# Reshaping a minibinder against a Corynebacterium YbjN domain protein

Our target was a YbjN domain-containing protein from Corynebacterium: MRAINLARVATAFKNIGVETELDSNQLNIIQLRVPIAASVESGQLLVLAADWDLELDNTPELQRDLFFRINDFHRKYTRIKIAMDTENEHAVLSFFDVISCHPGLSDSLLELTLQSSLGGLIHAAYELSSQIPGADVSPAPTTEWGGV

Our starting point was an 82-residue minibinder: RRERREEEKEEAREEMKERLDENKERVKKELDEELEEAEDSDDDDEEVIRWLKSVIKNVDKFFEEFLEGWLFLLDLMYDDDD

Co-folded model of the target and the binder:
Amino acid sequence: MRAINLARVATAFKNIGVETELDSNQLNIIQLRVPIAASVESGQLLVLAADWDLELDNTPELQRDLFFRINDFHRKYTRIKIAMDTENEHAVLSFFDVISCHPGLSDSLLELTLQSSLGGLIHAAYELSSQIPGADVSPAPTTEWGGV
Amino acid sequence: RRERREEEKEEAREEMKERLDENKERVKKELDEELEEAEDSDDDDEEVIRWLKSVIKNVDKFFEEFLEGWLFLLDLMYDDDD
Repeated sequence: MRAINLARVATAFKNIGVETELDSNQLNIIQLRVPIAASVESGQLLVLAADWDLELDNTPELQRDLFFRINDFHRKYTRIKIAMDTENEHAVLSFFDVISCHPGLSDSLLELTLQSSLGGLIHAAYELSSQIPGADVSPAPTTEWGGV
Repeated sequence: RRERREEEKEEAREEMKERLDENKERVKKELDEELEEAEDSDDDDEEVIRWLKSVIKNVDKFFEEFLEGWLFLLDLMYDDDD
């Protein structure tokens, strides 16, 4: 088993049919307008993050409702973490999966890990978004959120 | 026009299913080889072998979960007027 790096992650994405674009030090998935990015931290942590725009005004009432729903989600699912941006005009939820890959992963284990993480992030985003009346279940374009 | 979008959606769904099925079979083969090498190695680690067996046991589940999520996103991309 070998240490991971961003180049290996990019190759693994290609092998599983996921198209990505390198931006700074992360890979952005571009194939389906899916707002998911992957990065490698300290050579040992694989991080996948998804930003999900609900297309709802970020009102205090909605933020309170989302806070309770996120807490309930964390009680049920222990691996995926959710954060809410309280300053954005639209309600945006950030989903994270942080994976320790010490001492490394084989190519096949890396591919399977990426698939498992992507599947988990997509299912988490759908499950939570579908519970919110009026929420848009479509993911936001990556370029919109990458405009920092 | 709608017929064209439905045809494009079904082609994209079928392409992804076919790609993932081929990829699943390749990954299963490669993991079986990794397990065999680990079992034959002088440096074999009982914990690594146990972990590989567990992963191999669950490969179909991992692929099914990923495919379901990916096809959901594909459908959303094509069904945006609902």

The site centred on the target's helical stretch from S108 to Y126, with loop residues such as M1, V18 and L32 alongside. The binder's first helix supplied mostly polar contacts, and its second mostly hydrophobic ones. Every structure, and every verdict on binding, came from computation rather than measurement.

## Round 1: V27A+E34K+F66Q+L76Y

Placed in the starting design, V27A+E34K+F66Q+L76Y shifted predicted binding sharply for the worse. Binder E34 had hydrogen-bonded to target S106, and F66 had rested against target Q115 and L118, while V27 and L76 made only glancing contacts. The variant had no reliable pose. Reversing a charge or losing aromatic packing could each have hurt.

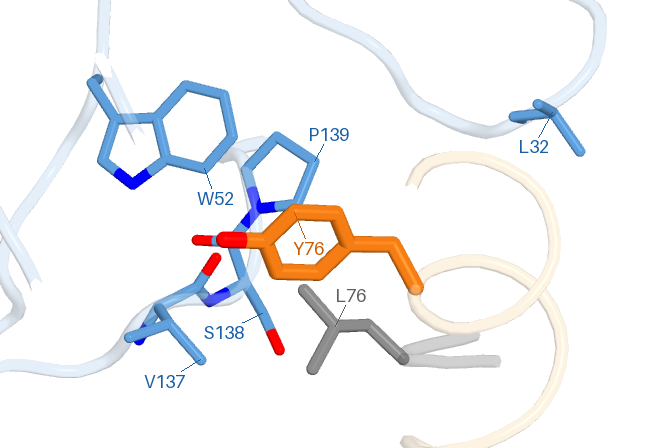
L76Y laid onto the earlier pose near target V137, S138 and P139, with the old side chain gray, the new one orange and target residues blue. Dashes in these pictures mark polar contacts in a single prediction; only those that persist from model to model count as bonds in the text.

## Round 2: L73Q

L73Q brought a loss of predicted affinity. The leucine, on the second helix, had nestled among target L32, V34, W52, I122 and P139. With glutamine the binder could not be placed confidently, which suggests it gave up that packing without adequate compensation.

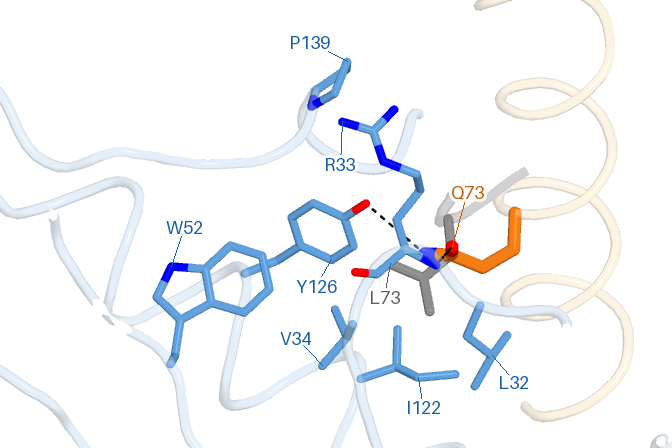
L73Q among target L32, V34, W52 and I122.

## Round 3: N23H+F72Y

With N23H+F72Y, computed affinity fell below that of the working design. Binder N23 had brushed target N15 and I16, and F72 had lain against target Y126. Both replacements added bulk, but without a dependable pose the cause stayed unclear.

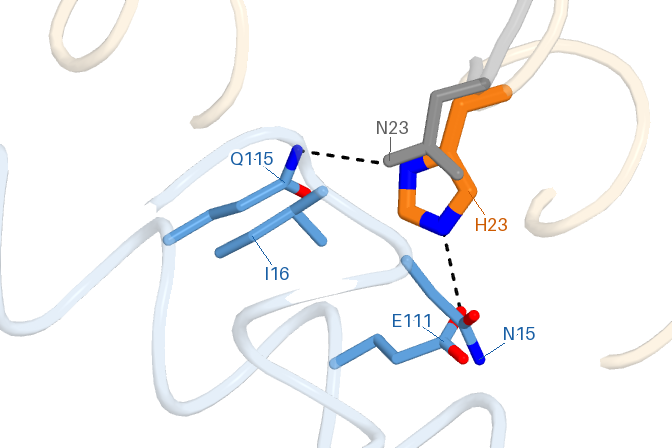
N23H near target N15, I16, E111 and Q115.

## Round 4: W51R+L76V

The W51R+L76V variant was predicted to bind better, and became the working design. The tryptophan had covered target M1 and L109, whereas the arginine found no steady partner at this stage. Binder position 76 remained peripheral, now grazing target S138 and A140. These contacts did not explain the gain.

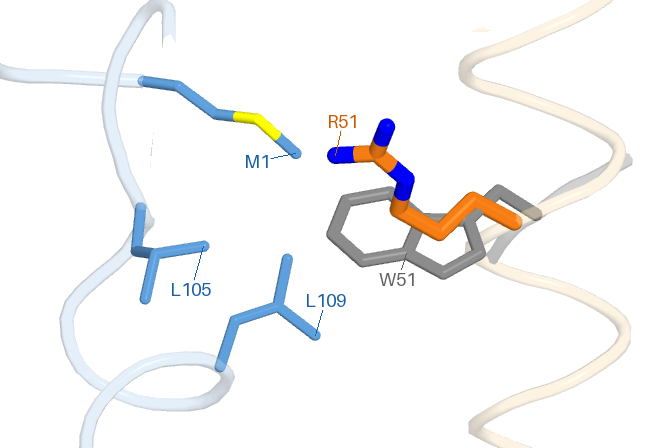
W51R beside target M1, L105 and L109.

## Round 5: E30S+L74I

E30S+L74I amounted to a major downgrade in modelled binding. Binder E30 had hydrogen-bonded to target S108, and L74 had leaned on target L32. No trustworthy pose emerged. Serine may have been too short for that bond, or isoleucine's branching may have disturbed the packing.

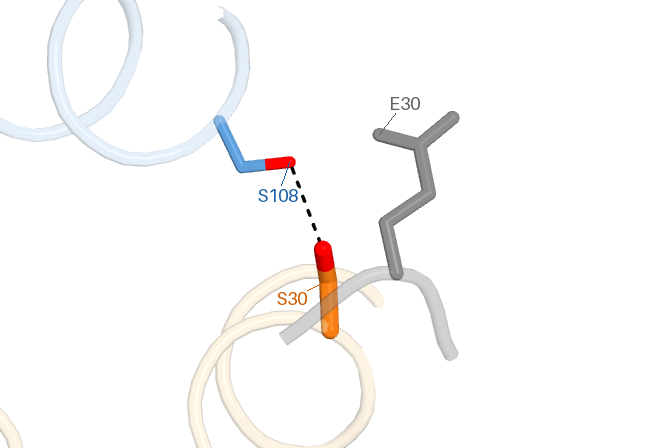
E30S opposite target S108.

## Round 6: F66L+G69L+W70Y+F72L

F66L+G69L+W70Y+F72L was a severe setback for predicted binding, and left the pose uncertain. Three binder aromatics changed together: F66 against target Q115 and L118, W70 against target V18, Q31 and L32, and F72 against target Y126. Leucine also added bulk where G69 had skimmed target I122. No single replacement could be blamed.

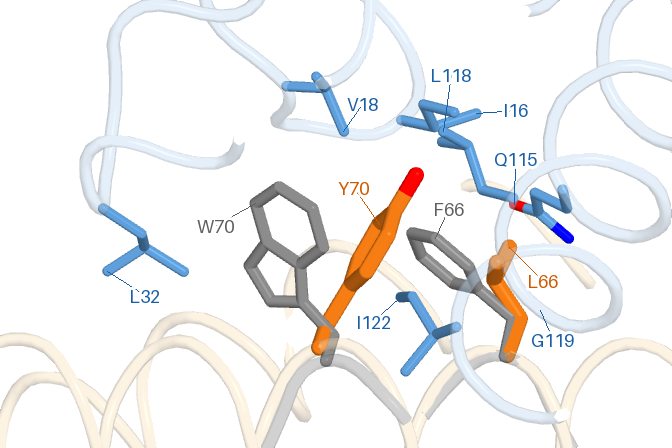
W70Y and F66L laid onto the earlier pose near target V18, L32, Q115 and L118.

## Round 7: F62D+V76A

F62D+V76A shifted predicted binding favorably and was carried forward. The phenylalanine had pressed on target L112, while the aspartate only grazed L112 and S116. The alanine lightly touched target A140 and P141. Elsewhere, binder D80 gained a salt bridge with target R33, so the benefit may have been indirect.

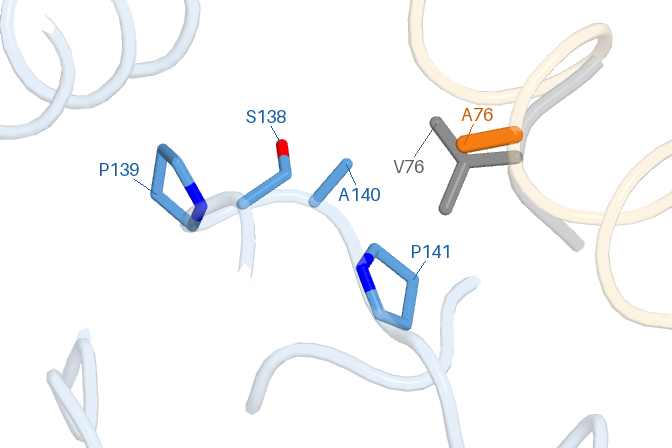
V76A near target S138, P139, A140 and P141.

## Round 8: R51F+E68H

R51F+E68H produced a large loss of predicted affinity. By now binder R51 hydrogen-bonded to the backbone of target H102; phenylalanine, which cannot donate such a bond, settled on target L109 instead. Binder position 68 lost its packing on target H123, and E65 lost its backbone hydrogen bond to that residue. Those losses plausibly outweighed the new packing, which also included binder A76 on target S138.

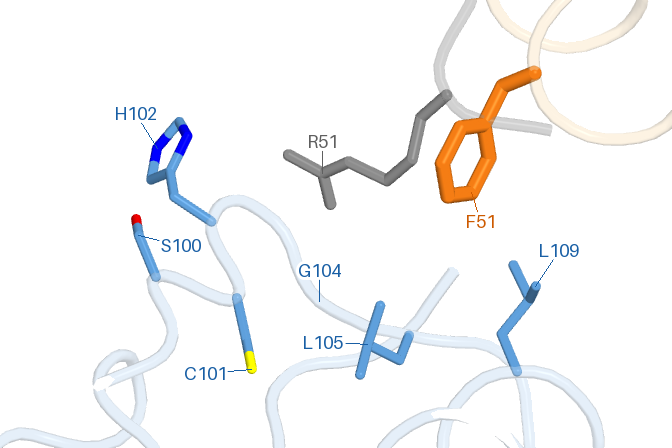
R51F near target H102, L105 and L109.

## Round 9: E30L+F63Y

With E30L+F63Y, expected affinity dropped steeply, and no convincing pose remained. Leucine could not supply the glutamate's hydrogen bond to target S108, and tyrosine added a hydroxyl where binder F63 met target L112 and Q115. Replacing E30 had now accompanied two large losses, though never on its own.

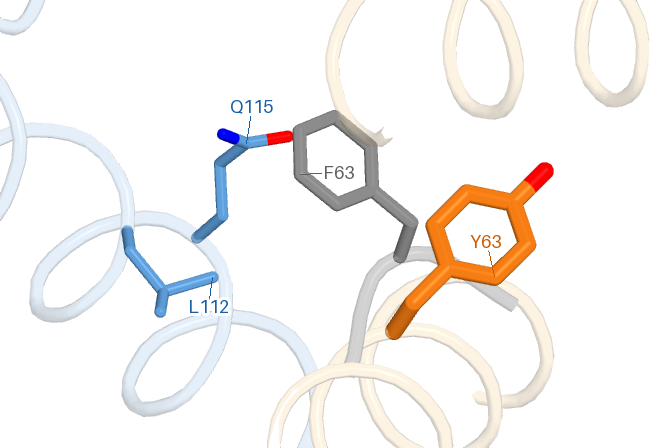
F63Y beside target L112 and Q115.

## Round 10: E65Q+D81K

The E65Q+D81K variant was predicted to bind about as well as the working design, and was set aside. Binder position 65 traded its backbone hydrogen bond to target H123 for light contact with G119, G120 and H123. Position 81 had no steady partner either way. Neither acidic charge appeared essential.

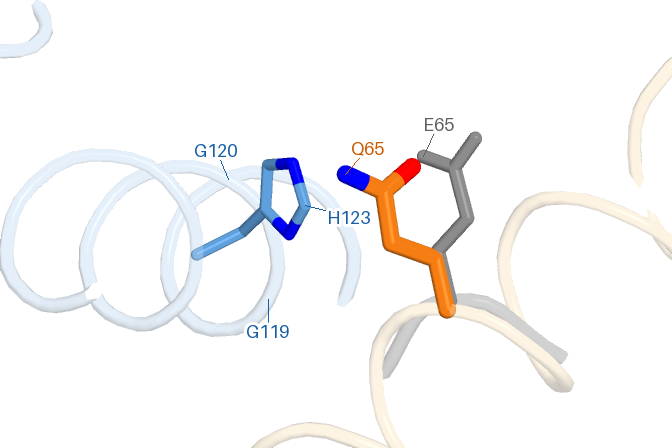
E65Q near target G119, G120 and H123.

## Round 11: V48Y

V48Y was a neutral replacement for modelled binding, and the working design stood. Tyrosine lay on target M1, just as valine had. Binder L73 picked up packing on target V34 while D80 lost its salt bridge to target R33, changes that may have offset each other.

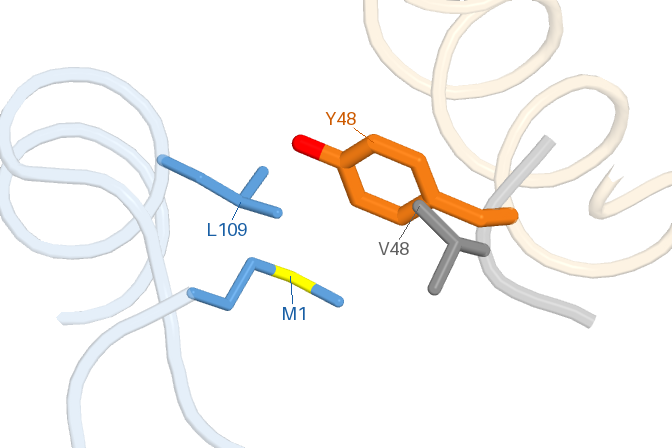
V48Y beside target M1 and L109.

## Round 12: V48Y+E68D

V48Y+E68D was an improvement in predicted binding, and both replacements were kept. The tyrosine now merely brushed target S106 and L109. The shorter acid left target H123 for P141, T142 and T143, hydrogen-bonding to the backbone of both threonines. Binder E64 gained packing on target T143, and F72 on target W52 and I122. Since V48Y alone had been neutral, E68D probably drove the gain, at least in this pairing.

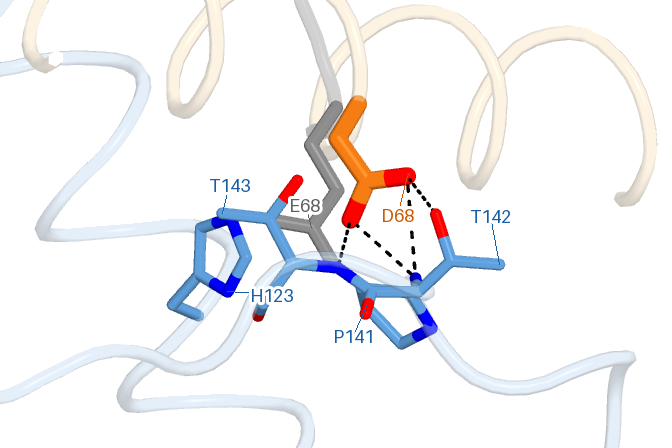
E68D with target H123, P141, T142 and T143.

## Round 13: L73D

L73D moved predicted binding in a favorable direction and joined the working design. Leucine had packed against target L32, W52 and I122. Aspartate kept the L32 contact and hydrogen-bonded to target Y126 and the backbone of R33 and V34, although a few contacts elsewhere disappeared, including binder D68 on target P141.

Glutamine had fared worse here, so polarity alone was not the explanation. A short carboxylate may have fitted those hydrogen-bond donors better, though the surrounding design had also changed.

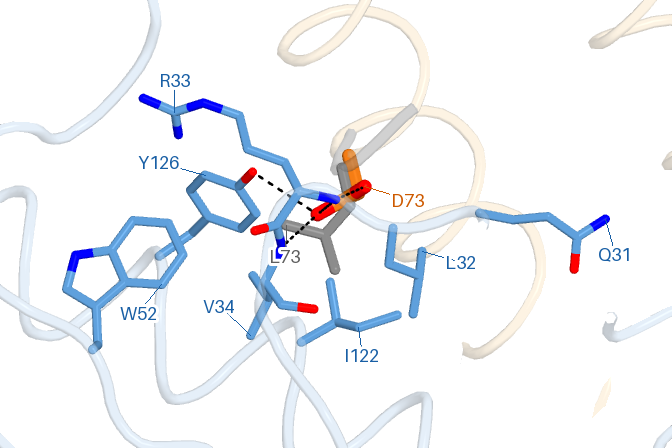
L73D with target L32, R33, V34 and Y126.

## Round 14: V27I+K61R+F63I+E65H

V27I+K61R+F63I+E65H delivered a gain in predicted affinity, and all four were retained. Binder H65 kept the backbone hydrogen bond to target H123, added another, and packed against G119 and H123. Binder I63 preserved the contacts with target L112 and Q115, I27 brushed more of the target helix, and position 61 still had no steady partner. Binder G69 also gained a backbone hydrogen bond to target H123. Closer engagement around H123 was a plausible cause, but was not isolated.

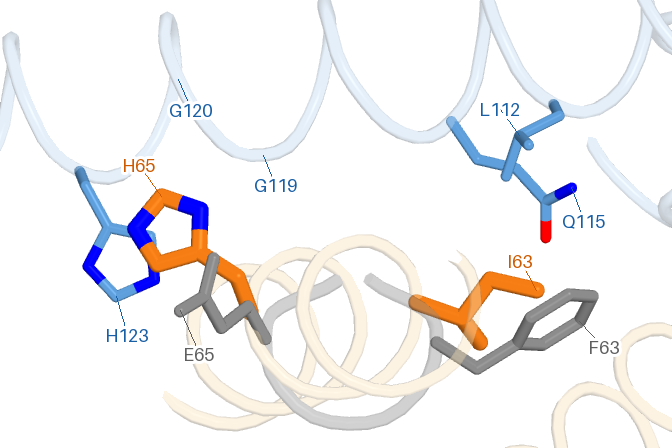
E65H and F63I along target L112, Q115, G119 and H123.

## Round 15: M16R+V55G+W70L+D82N

With M16R+V55G+W70L+D82N, computed affinity rose, giving a new working design. Binder G55 and L70 gave up packing around target L109 and L32, respectively. Binder R16 just reached target Q31, and position 82 remained without a partner. Meanwhile binder R19, N23 and R26 gained hydrogen bonds to target I16, Q115 and N15, in that order. Removing bulk may have let the first helix settle closer.

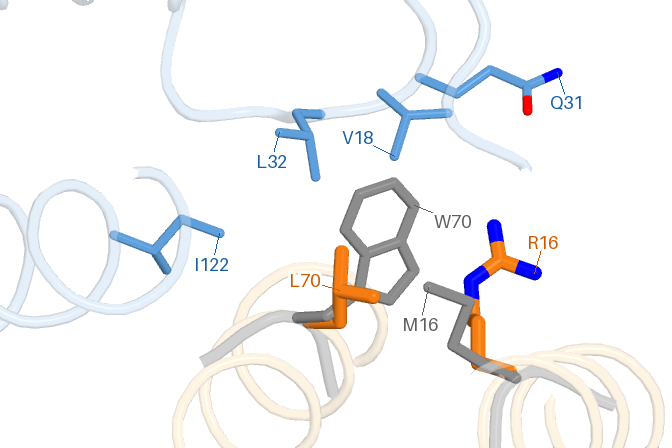
W70L and M16R near target V18, Q31, L32 and I122.

## Round 16: G55L+D62N

The G55L+D62N variant was predicted to bind far worse. Leucine restored packing on target L109 and L112, but asparagine lost the aspartate's hydrogen bond to target S116. The new hydrogen bonds from binder N23 and R26 vanished too. That fitted the idea that bulk at position 55 held the first helix away, although D62N could equally have been responsible.

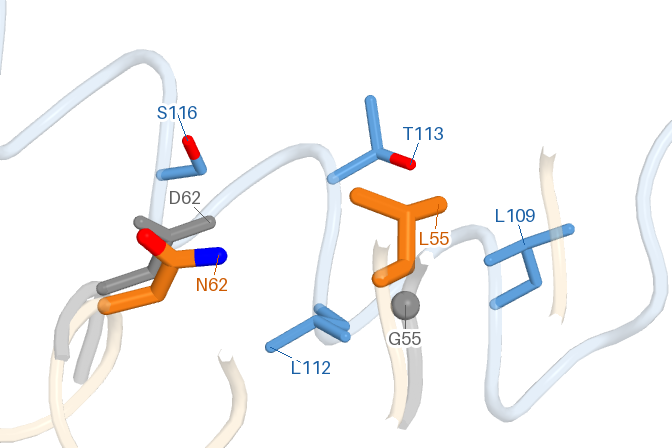
D62N and G55L along target L109, L112 and S116.

## Round 17: R51K+L52V

R51K+L52V was a wash for predicted binding and was not adopted. Arginine had hydrogen-bonded to the backbone of target S100 and packed on C101 and L105; lysine bonded to the H102 backbone instead. Valine loosened the binder's contact with target L109. Either basic side chain seemed able to serve this loop.

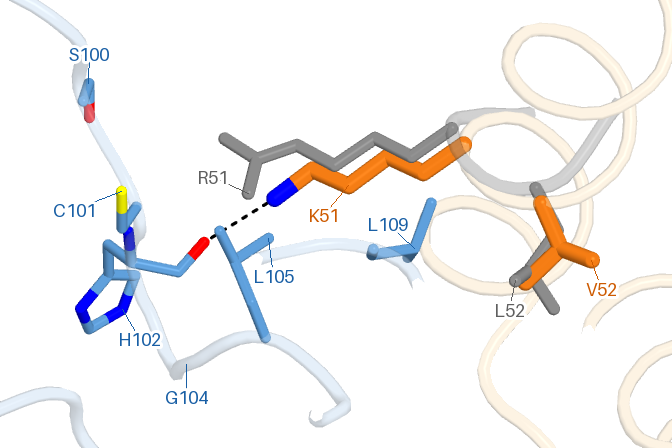
R51K and L52V near target S100, H102, L105 and L109.

## What this target wants

The best design overall came from round 15, with a confidently modelled interface and predicted binding far better than at the start: RRERREEEKEEAREERKERLDENKERIKKELDEELEEAEDSDDDDEEYIRRLKSGIKNVDRDIEHFLDGLLFDLDAMYDDDN

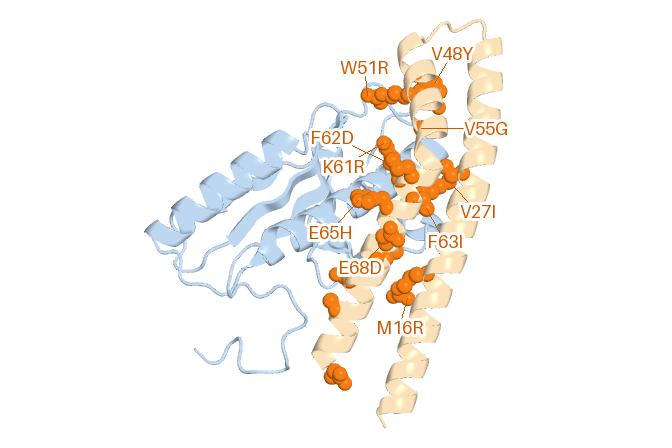
The whole final complex, with the target pale blue, the binder pale orange and side chains that differ from the start as orange spheres.

The predictions favored a hydrophobic strip with well-placed polar anchors. Binder L31, Y48, L52, V59, I63 and F66 covered the target helix from L109 to I122, and F72 met target Y126. On the first helix, R19, N23 and R26 donated hydrogen bonds to the target backbone from N15 to G17, while acidic E30 and E34 engaged target S106 and S108.

On the second helix, the best-supported choice was aspartate at 73, facing the backbone of target R33 and V34. Aspartate at 68 also appeared helpful, though its contacts did not persist in the final model. With less certain individual credit, the predictions favored a basic residue at 51, glycine at 55, aspartate at 62 for target S116, and histidine at 65 for target H123. Binder D80 supplied a salt bridge to target R33.

The predictions argued against glutamine at 73. From combined replacements only, they also discouraged aromatics at 51, leucine at 55 together with asparagine at 62, and giving up E30, F66 or F72. Extra hydrophobic contact was no guarantee of better predicted binding, and several gains came with smaller side chains and new hydrogen bonds.